Client: A methionine, its greasy sulfur-bearing side chain set on a strand next to an arginine, marks the site in question. It belongs to bL28, a protein of the large bacterial ribosomal subunit, and the binder is a nanobody.

The target sequence: MSRKCAVTGKGVQTGNNVSHANNKSRRRWLPNLQETSLLSDTLGRMVRLRLSTNGIRTIEHKGGLDAALLDIPDARLNQDARRVKKQIQKAIEAKKATA

The starting nanobody: QVQLQESGGGLVQAGGSLRLSCAASGRTSSINLMGWFRQAPGKEREFVAAIQLRTGRINYADSVKGRFTISRDNAKNTVYLQMNSLKPEDTAVYYCAADVPSYRPGDGIYWGQGTQVTVSS

Here is the predicted structure of the unmutated complex.
């Protein structure tokens, strides 16, 4: 079972090897994958993907699910995200063909 | 936990207008997206409109573009759906939805109980 973010390809990361005896606290990197529903305006529905917090923020920064998937190379996407990207591309082409 | 309460539904004649409200309470700072879905008798629930709360990005179903407008009141954690030029085909139970990112099973999407909108010809 893949435990990678749908759009960043990131899995588990460790962020801190320094002893707590130094009274330093580093940000804990916890790549929790969440099943998150995101809107696709092209598809007119909610799409469920497993994403990290960084993956969710990446999608929001790029202007939503559709824009993000179209911008991100297929090599960085997991299988579920690539399938959704293809559906979006197909729907866009279908709308152009009828316009 | 997030609770959603819809209001504003009712009976209206074709060509008329209604404004739906959805007030969110609970852990509202965790909400990523709020939106509206509808379900007519004998049909599957369909997307109507949504707004991403962080970016303000808005999306509409093709069937309602130009007639419906989604908006929000950040101070009240409330989203609104202004429905103009209503048609009998818009008759449905309208559900508010909120998307909350979570790593736990069972979290993700919260639904209201729905509000009936009936458009008579």
């Amino acid at each position: 079972m893949s435990r990678k973010c749908a759009v960043t390809g990131k899995g588990v990361q460790t962020g801190n090897n320094v002893s707590h005896a130094n009274n330093k606290s580093r940000r804990r990197w916890l790549p929790n994958l969440q099943e998150t529903s995101l809107l696709s305006d092209t598809l007119g529905r909610m799409v469920r993907l497993r994403l990290s917090t960084n993956g969710i923020r990446t999608i929001e920064h790029k202007g939503g699910l559709d824009a993000a998937l179209l911008d991100i190379p297929d090599a960085r996407l997991n299988q579920d995200a690539r399938r959704v990207k293809k559906q979006i591309q197909k729907a866009i082409e279908a709308k152009k063909a009828t316009a | 936990q997030v609770q959603l309460q819809e209001s504003g539904g009712g009976l209206v004649q074709a060509g008329g207008s209604l404004r739906l409200s959805c007030a969110a309470s609970g852990r509202t700072s965790s909400i990523n997206l709020m939106g509206w879905f509808r379900q007519a008798p004998g049909k599957e629930r369909e997307f109507v409109a949504a707004i991403q709360l962080r970016t303000g990005r808005i999306n509409y179903a093709d069937s309602v573009k130009g007639r419906f407008t989604i908006s929000r009141d950040n101070a009240k954690n409330t989203v609104y759906l202004q429905m103009n030029s209503l048609k009998p085909e818009d008759t449905a139970v309208y559900y508010c939805a909120a998307d909350v990112p979570s790593y736990r099973p069972g979290d993700g999407i919260y639904w209201g109980q729905g509000t009936q909108v009936t458009v008579s010809s």

How should I read your answers?

Consultant: Every structure and every effect on binding here is computed, and none is measured. Each mutant is built on, and compared with, the best design so far, which I call the template. Residues are numbered sequentially along each chain, not by an antibody scheme.

Client: What about aspartate 107 to glutamate, in the binder's CDR3 loop?

Consultant: The starting design has no reliable pose, so Asp107 has no contacts to describe. The mutant ranks better and becomes the template. Glu107 only grazes the target's Arg48. A longer acidic side chain may reach toward that positive charge more easily, but so faint a contact explains little.

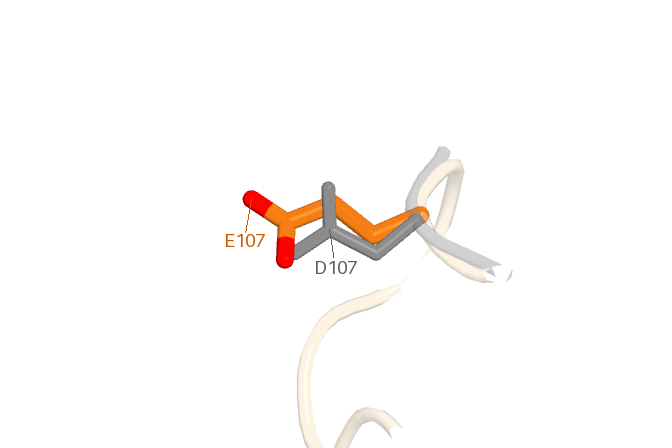
Aspartate 107 to glutamate, with the old binder laid onto the new pose, the old side chain gray and the new one orange; target residues, blue in these close-ups, are too distant to appear. In every panel, a dashed line is a polar contact in that particular model; some don't hold up in repeat predictions, and the text doesn't count them.

Client: And aspartate 99 to tyrosine together with proline 101 to serine, both in CDR3?

Consultant: Asp99 packs against the target's Ser37, hydrogen-bonds to its side chain and backbone, and forms a salt bridge with Arg48. Pro101 rests on the target's Gln34. The pair is predicted to impair binding, and no dependable pose remains. Tyrosine may be too bulky, or serine may loosen the loop; the two effects cannot be separated.

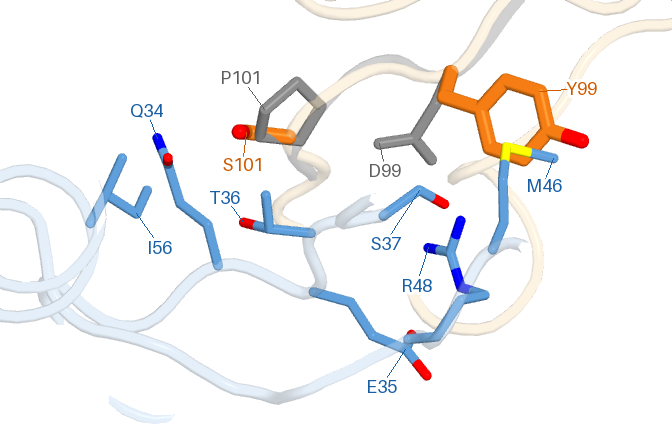
Aspartate 99 to tyrosine and proline 101 to serine, laid onto the template's pose near target Gln34, Ser37 and Arg48.

Client: What about changing only proline 101 to arginine?

Consultant: That replaces the ring lying against the target's Gln34. This mutant scores below the template and has no trustworthy pose. Both replacements tried here give up proline's rigidity, which suggests that it helps hold CDR3 in shape.

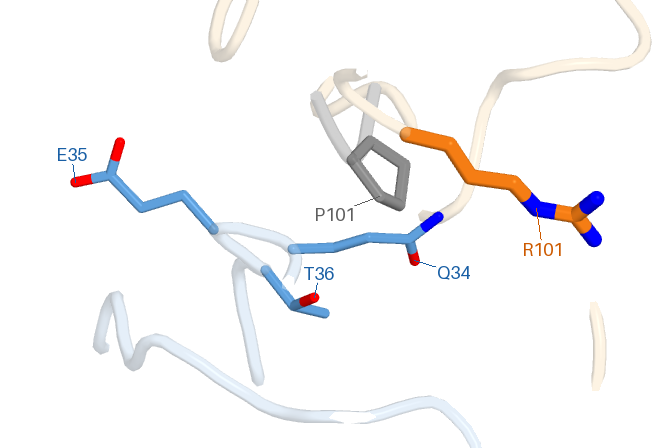
Proline 101 to arginine, laid onto the template's pose beside target Gln34, Glu35 and Thr36.

Client: How does asparagine 59 to serine fare, in CDR2?

Consultant: Asn59 packs against the target's Leu39. The mutant is a better predicted binder, so the swap is kept. Ser59 still touches Leu39 and adds a hydrogen bond to the target's Asp41. The binder's Leu33 also gains contact with Ser37, and its Phe47 with Met46. The smaller side chain probably lets the surfaces settle closer.

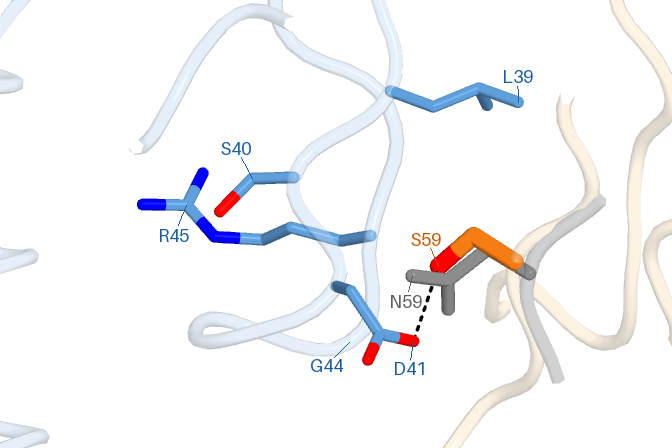
Asparagine 59 to serine, with target Leu39, Ser40 and Asp41.

Client: Suppose we combine serine 102 to glutamate and arginine 104 to proline in CDR3.

Consultant: Ser102 makes a backbone-to-backbone hydrogen bond with the target's Glu35, which Arg104 just brushes. The combination ranks worse. That bond disappears, Glu102 only skims Gln34, and Pro104 has no lasting contact. The binder's Tyr103 also leaves Gln34, and Glu107 loses a backbone hydrogen bond to Arg48. An acid near Glu35 or a proline bending the loop could be responsible.

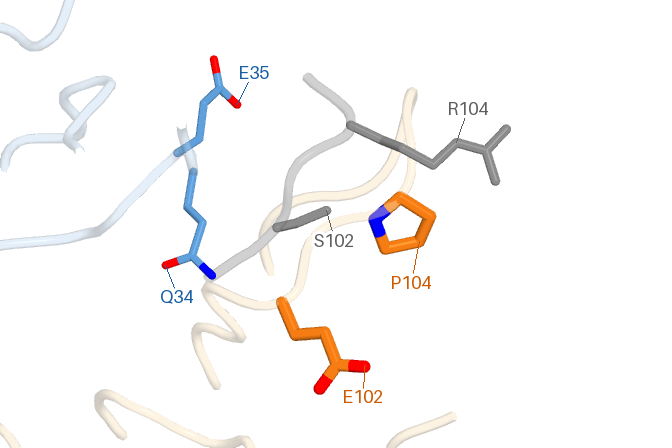
Serine 102 to glutamate and arginine 104 to proline, with target Gln34 and Glu35.

Client: What does alanine 50 to threonine do, in CDR2?

Consultant: Ala50 sits against the target's Leu39. Threonine is predicted to impair binding. It hardly touches Leu39, while the binder's Leu33 loses Ser37 and Leu39, and Phe47 loses Arg45. Tyr103 does gain a backbone hydrogen bond to the target's Arg50, but the larger, branched side chain seems to prop the hydrophobic surfaces apart.

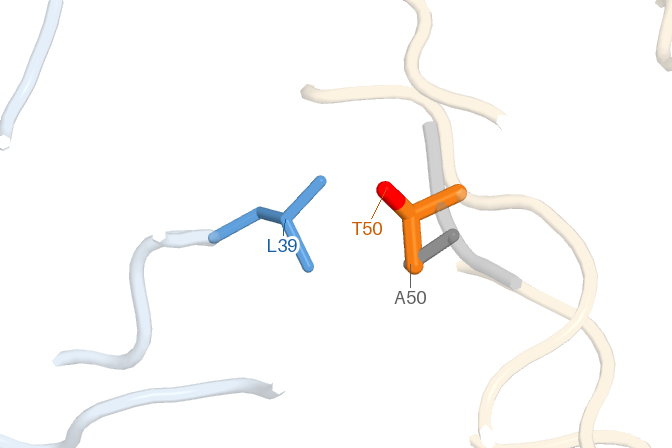
Alanine 50 to threonine, with target Leu39.

Client: And aspartate 99 to threonine?

Consultant: This removes the aspartate that hydrogen-bonds to the target's Ser37 and pairs with Arg48. The mutant scores above the template and replaces it. Thr99 simply packs against Ser37, with neither the hydrogen bonds nor the salt bridge. Burying a charge means stripping away its water, and those bonds may not have repaid the cost. Threonine is neutral and, unlike the earlier tyrosine, compact.

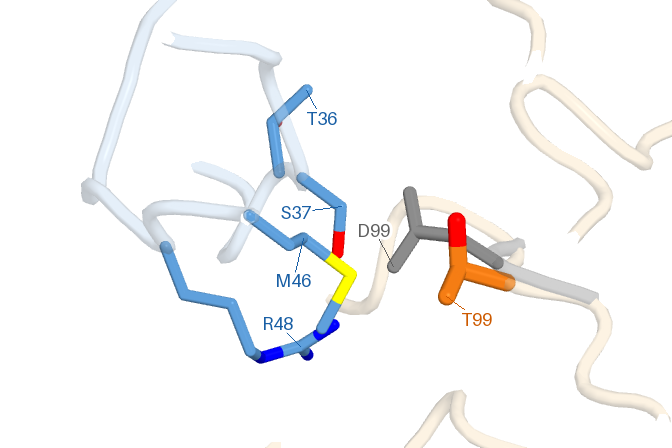
Aspartate 99 to threonine, with target Ser37, Met46 and Arg48.

Client: What about serine 102 to aspartate?

Consultant: Ser102 holds the backbone link to the target's Glu35. The mutant is a far poorer predicted binder. The link survives, but in CDR1 the binder's Asn32 loses its hydrogen bond to the Ser37 backbone, and Leu33 comes off Ser37 and Leu39. The binder's Arg57 gains a salt bridge with Asp41, and Pro101 meets the target's Ile56. The swap apparently unsettles contacts well beyond its own.

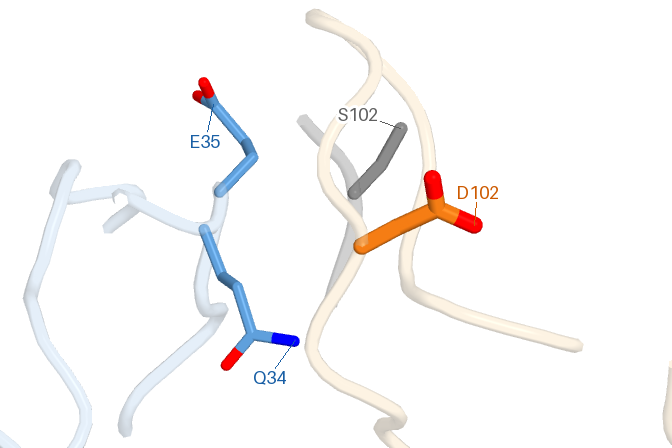
Serine 102 to aspartate, with target Gln34 and Glu35.

Client: How about isoleucine 58 to threonine, in CDR2?

Consultant: Ile58 has only glancing contact with the target's Leu39 and Asp41. The mutant ranks about level, and the template stays. Thr58 is just as peripheral, which probably explains the tolerance. The binder's Leu33 picks up Leu38, while its Gln52 drops a hydrogen bond to the Ser37 backbone.

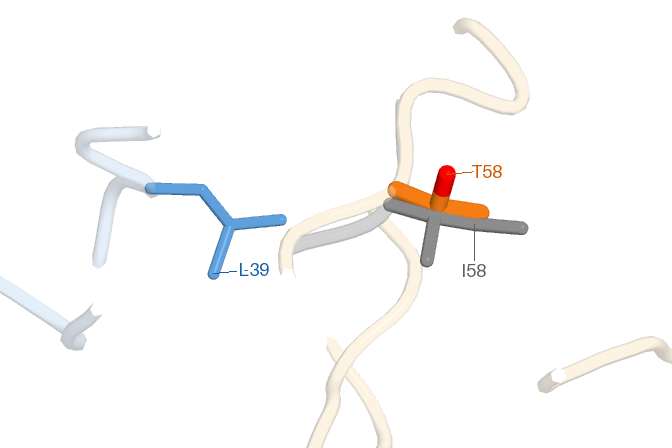
Isoleucine 58 to threonine, with target Leu39.

Client: And serine 102 to asparagine?

Consultant: Again the old residue pairs with the backbone of the target's Glu35. This mutant scores far below the template. The pairing persists, but the pose shifts: Pro101 meets Ile56, the binder's Asn32 loses Ser37, and its Leu33 loses Ser37 and Met46. Asparagine is neutral, so charge repulsion cannot be the whole story. All three replacements are larger than serine, which points to size or loop shape.

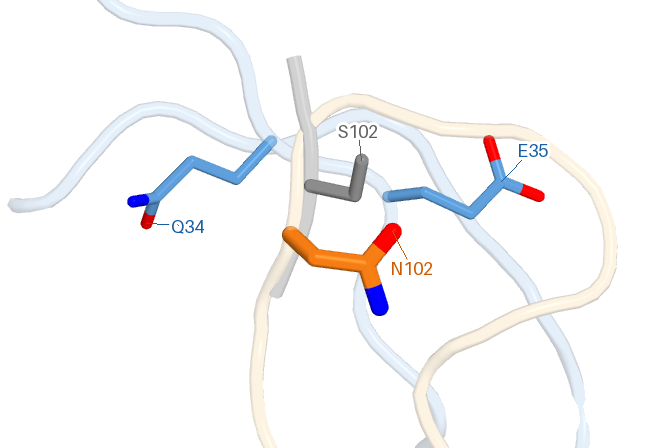
Serine 102 to asparagine, with target Gln34 and Glu35.

Client: What happens with glutamine 52 to glutamate in CDR2, plus tyrosine 103 to proline in CDR3?

Consultant: Gln52 hydrogen-bonds to the backbone of the target's Ser37, and Tyr103 lies against the target's Asn32, Leu33 and Gln34. Together the swaps are predicted to improve binding, and both enter the template. Glu52 packs on Leu39 and hydrogen-bonds to its backbone. Pro103 only grazes the target's Leu33, Gln34 and Arg50, while the binder's own Leu33 gains Leu38. A better hold around Leu39 or a stiffer CDR3 might explain it, but neither swap is tested alone.

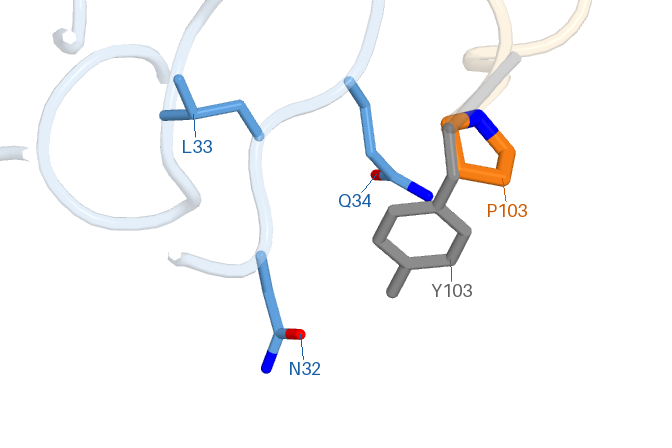
Tyrosine 103 to proline, with target Asn32, Leu33 and Gln34.

Client: What about valine 100 to glycine, in CDR3?

Consultant: Val100 scarcely touches the target's Glu35. The mutant ranks far worse and has no reliable pose. So little contact cannot account for that; valine may instead support the loop's shape, which flexible glycine would not.

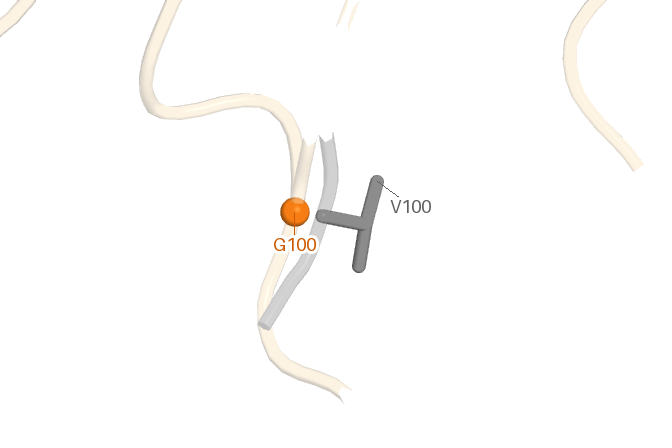
Valine 100 to glycine, laid onto the template's pose, with no target residue near enough to draw.

Client: And serine 29 to aspartate in CDR1, with glycine 56 to aspartate in CDR2?

Consultant: Neither old residue keeps steady contact with the target. The mutant is a poorer predicted binder. Neither aspartate makes a lasting contact, yet the binder's Asn32 loses Ser37 and its Leu33 loses Ser37 and Leu38. Ser59 gains a hydrogen bond to Asp41, and Pro101 touches Ile56. The effect looks indirect.

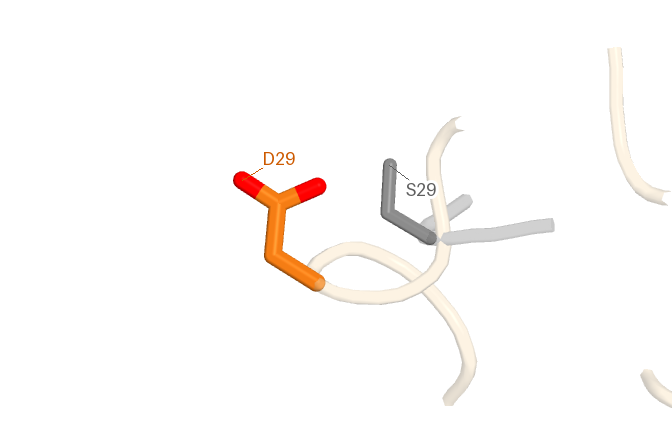
Serine 29 to aspartate, with no target residue within drawing range.

Client: What if serine 29 to aspartate comes with isoleucine 109 to methionine, in CDR3?

Consultant: Ser29 stays clear of the target, while Ile109 packs against its Arg48. This mutant scores about the same as the template and is not adopted. Asp29 remains out of contact, and Met109 packs against the target's Met46 instead, perhaps an even trade.

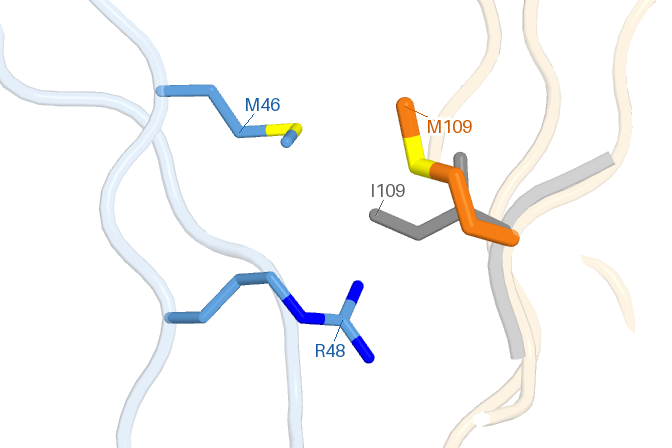
Isoleucine 109 to methionine in the double mutant, with target Met46 and Arg48.

Client: And isoleucine 109 to methionine alone?

Consultant: It gives up the same isoleucine on the target's Arg48. Predicted binding is essentially unchanged, so Ile109 stays. Met109 again turns to Met46, suggesting that either hydrophobic side chain finds a partner on this strand.

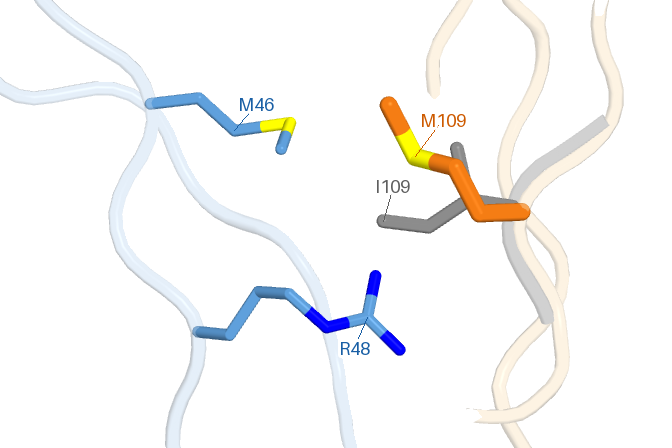
Isoleucine 109 to methionine alone, with target Met46 and Arg48.

Client: And serine 29 to aspartate alone?

Consultant: Ser29 has no stable contact to lose. The mutant ranks worse. Asp29 touches nothing steadily, but the binder's Asn32 again loses Ser37, and its Leu33 loses Ser37 and Leu38. Its Arg57 and Ser59 gain bonds to Asp41, and Pro101 reaches Ile56. Aspartate may disturb CDR1, though the contacts don't explain why it is tolerated alongside Met109.

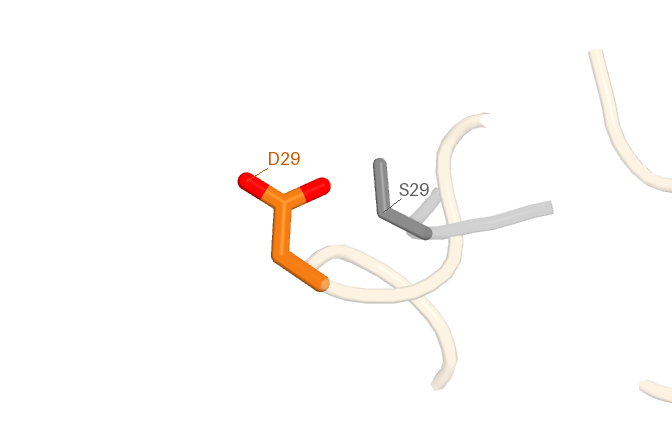
Serine 29 to aspartate alone, with no target residue close enough to show.

Client: What about valine 100 to lysine?

Consultant: The valine only brushes the target's Glu35. Lysine is predicted to impair binding severely, leaving no dependable pose despite the nearby acid. With both glycine and lysine faring so badly, a compact, branched hydrophobic residue probably serves the loop's structure.

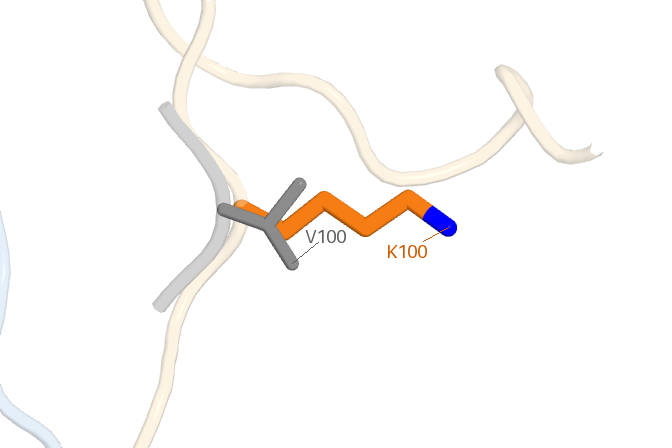
Valine 100 to lysine, laid onto the template's pose, with no target residue near enough to draw.

Client: Which design comes out best overall?

Consultant: The one carrying glutamine 52 to glutamate, asparagine 59 to serine, aspartate 99 to threonine, tyrosine 103 to proline and aspartate 107 to glutamate. It is a far better predicted binder than the start, and its interface is modelled with confidence.

Its sequence: QVQLQESGGGLVQAGGSLRLSCAASGRTSSINLMGWFRQAPGKEREFVAAIELRTGRISYADSVKGRFTISRDNAKNTVYLQMNSLKPEDTAVYYCAATVPSPRPGEGIYWGQGTQVTVSS

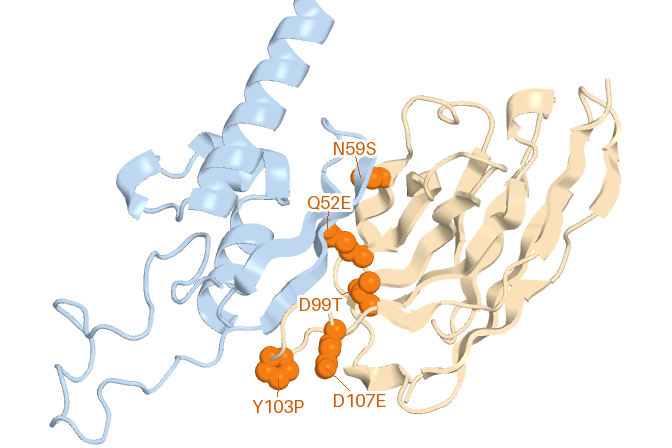
The final complex, target pale blue and binder pale orange, with side chains that differ from the start as orange spheres.

Client: So what does this target want from a binder?

Consultant: The predictions favor close hydrophobic cover of the target's Leu39 and Met46. The binder's Leu33 and framework Phe47 touch both, and framework Phe37 adds to Met46. Around Leu39, small side chains are preferred: alanine at 50 and serine at 59.

They also favor hydrogen bonds along the target's strand backbone, from the binder's Ser102 to Glu35, Asn32 to Ser37 and Glu52 to Leu39. In CDR3, position 99 suits a compact neutral residue against Ser37, with valine at 100, proline at 101 and serine at 102. The target's Arg48 is met by glutamate at 107 and a hydrophobic residue at 109. At the edge, the binder's Arg54 forms a salt bridge with the target's Glu60, though no swap tests it.

The predictions argue against enlarging 50 or 102, replacing Val100 or Pro101, and adding aspartate at 29 by itself. Above all, avoid loosening the binder's Leu33 and Asn32 from the strand around Ser37, a loss that recurs in poorer predicted binders even when they gain bonds elsewhere.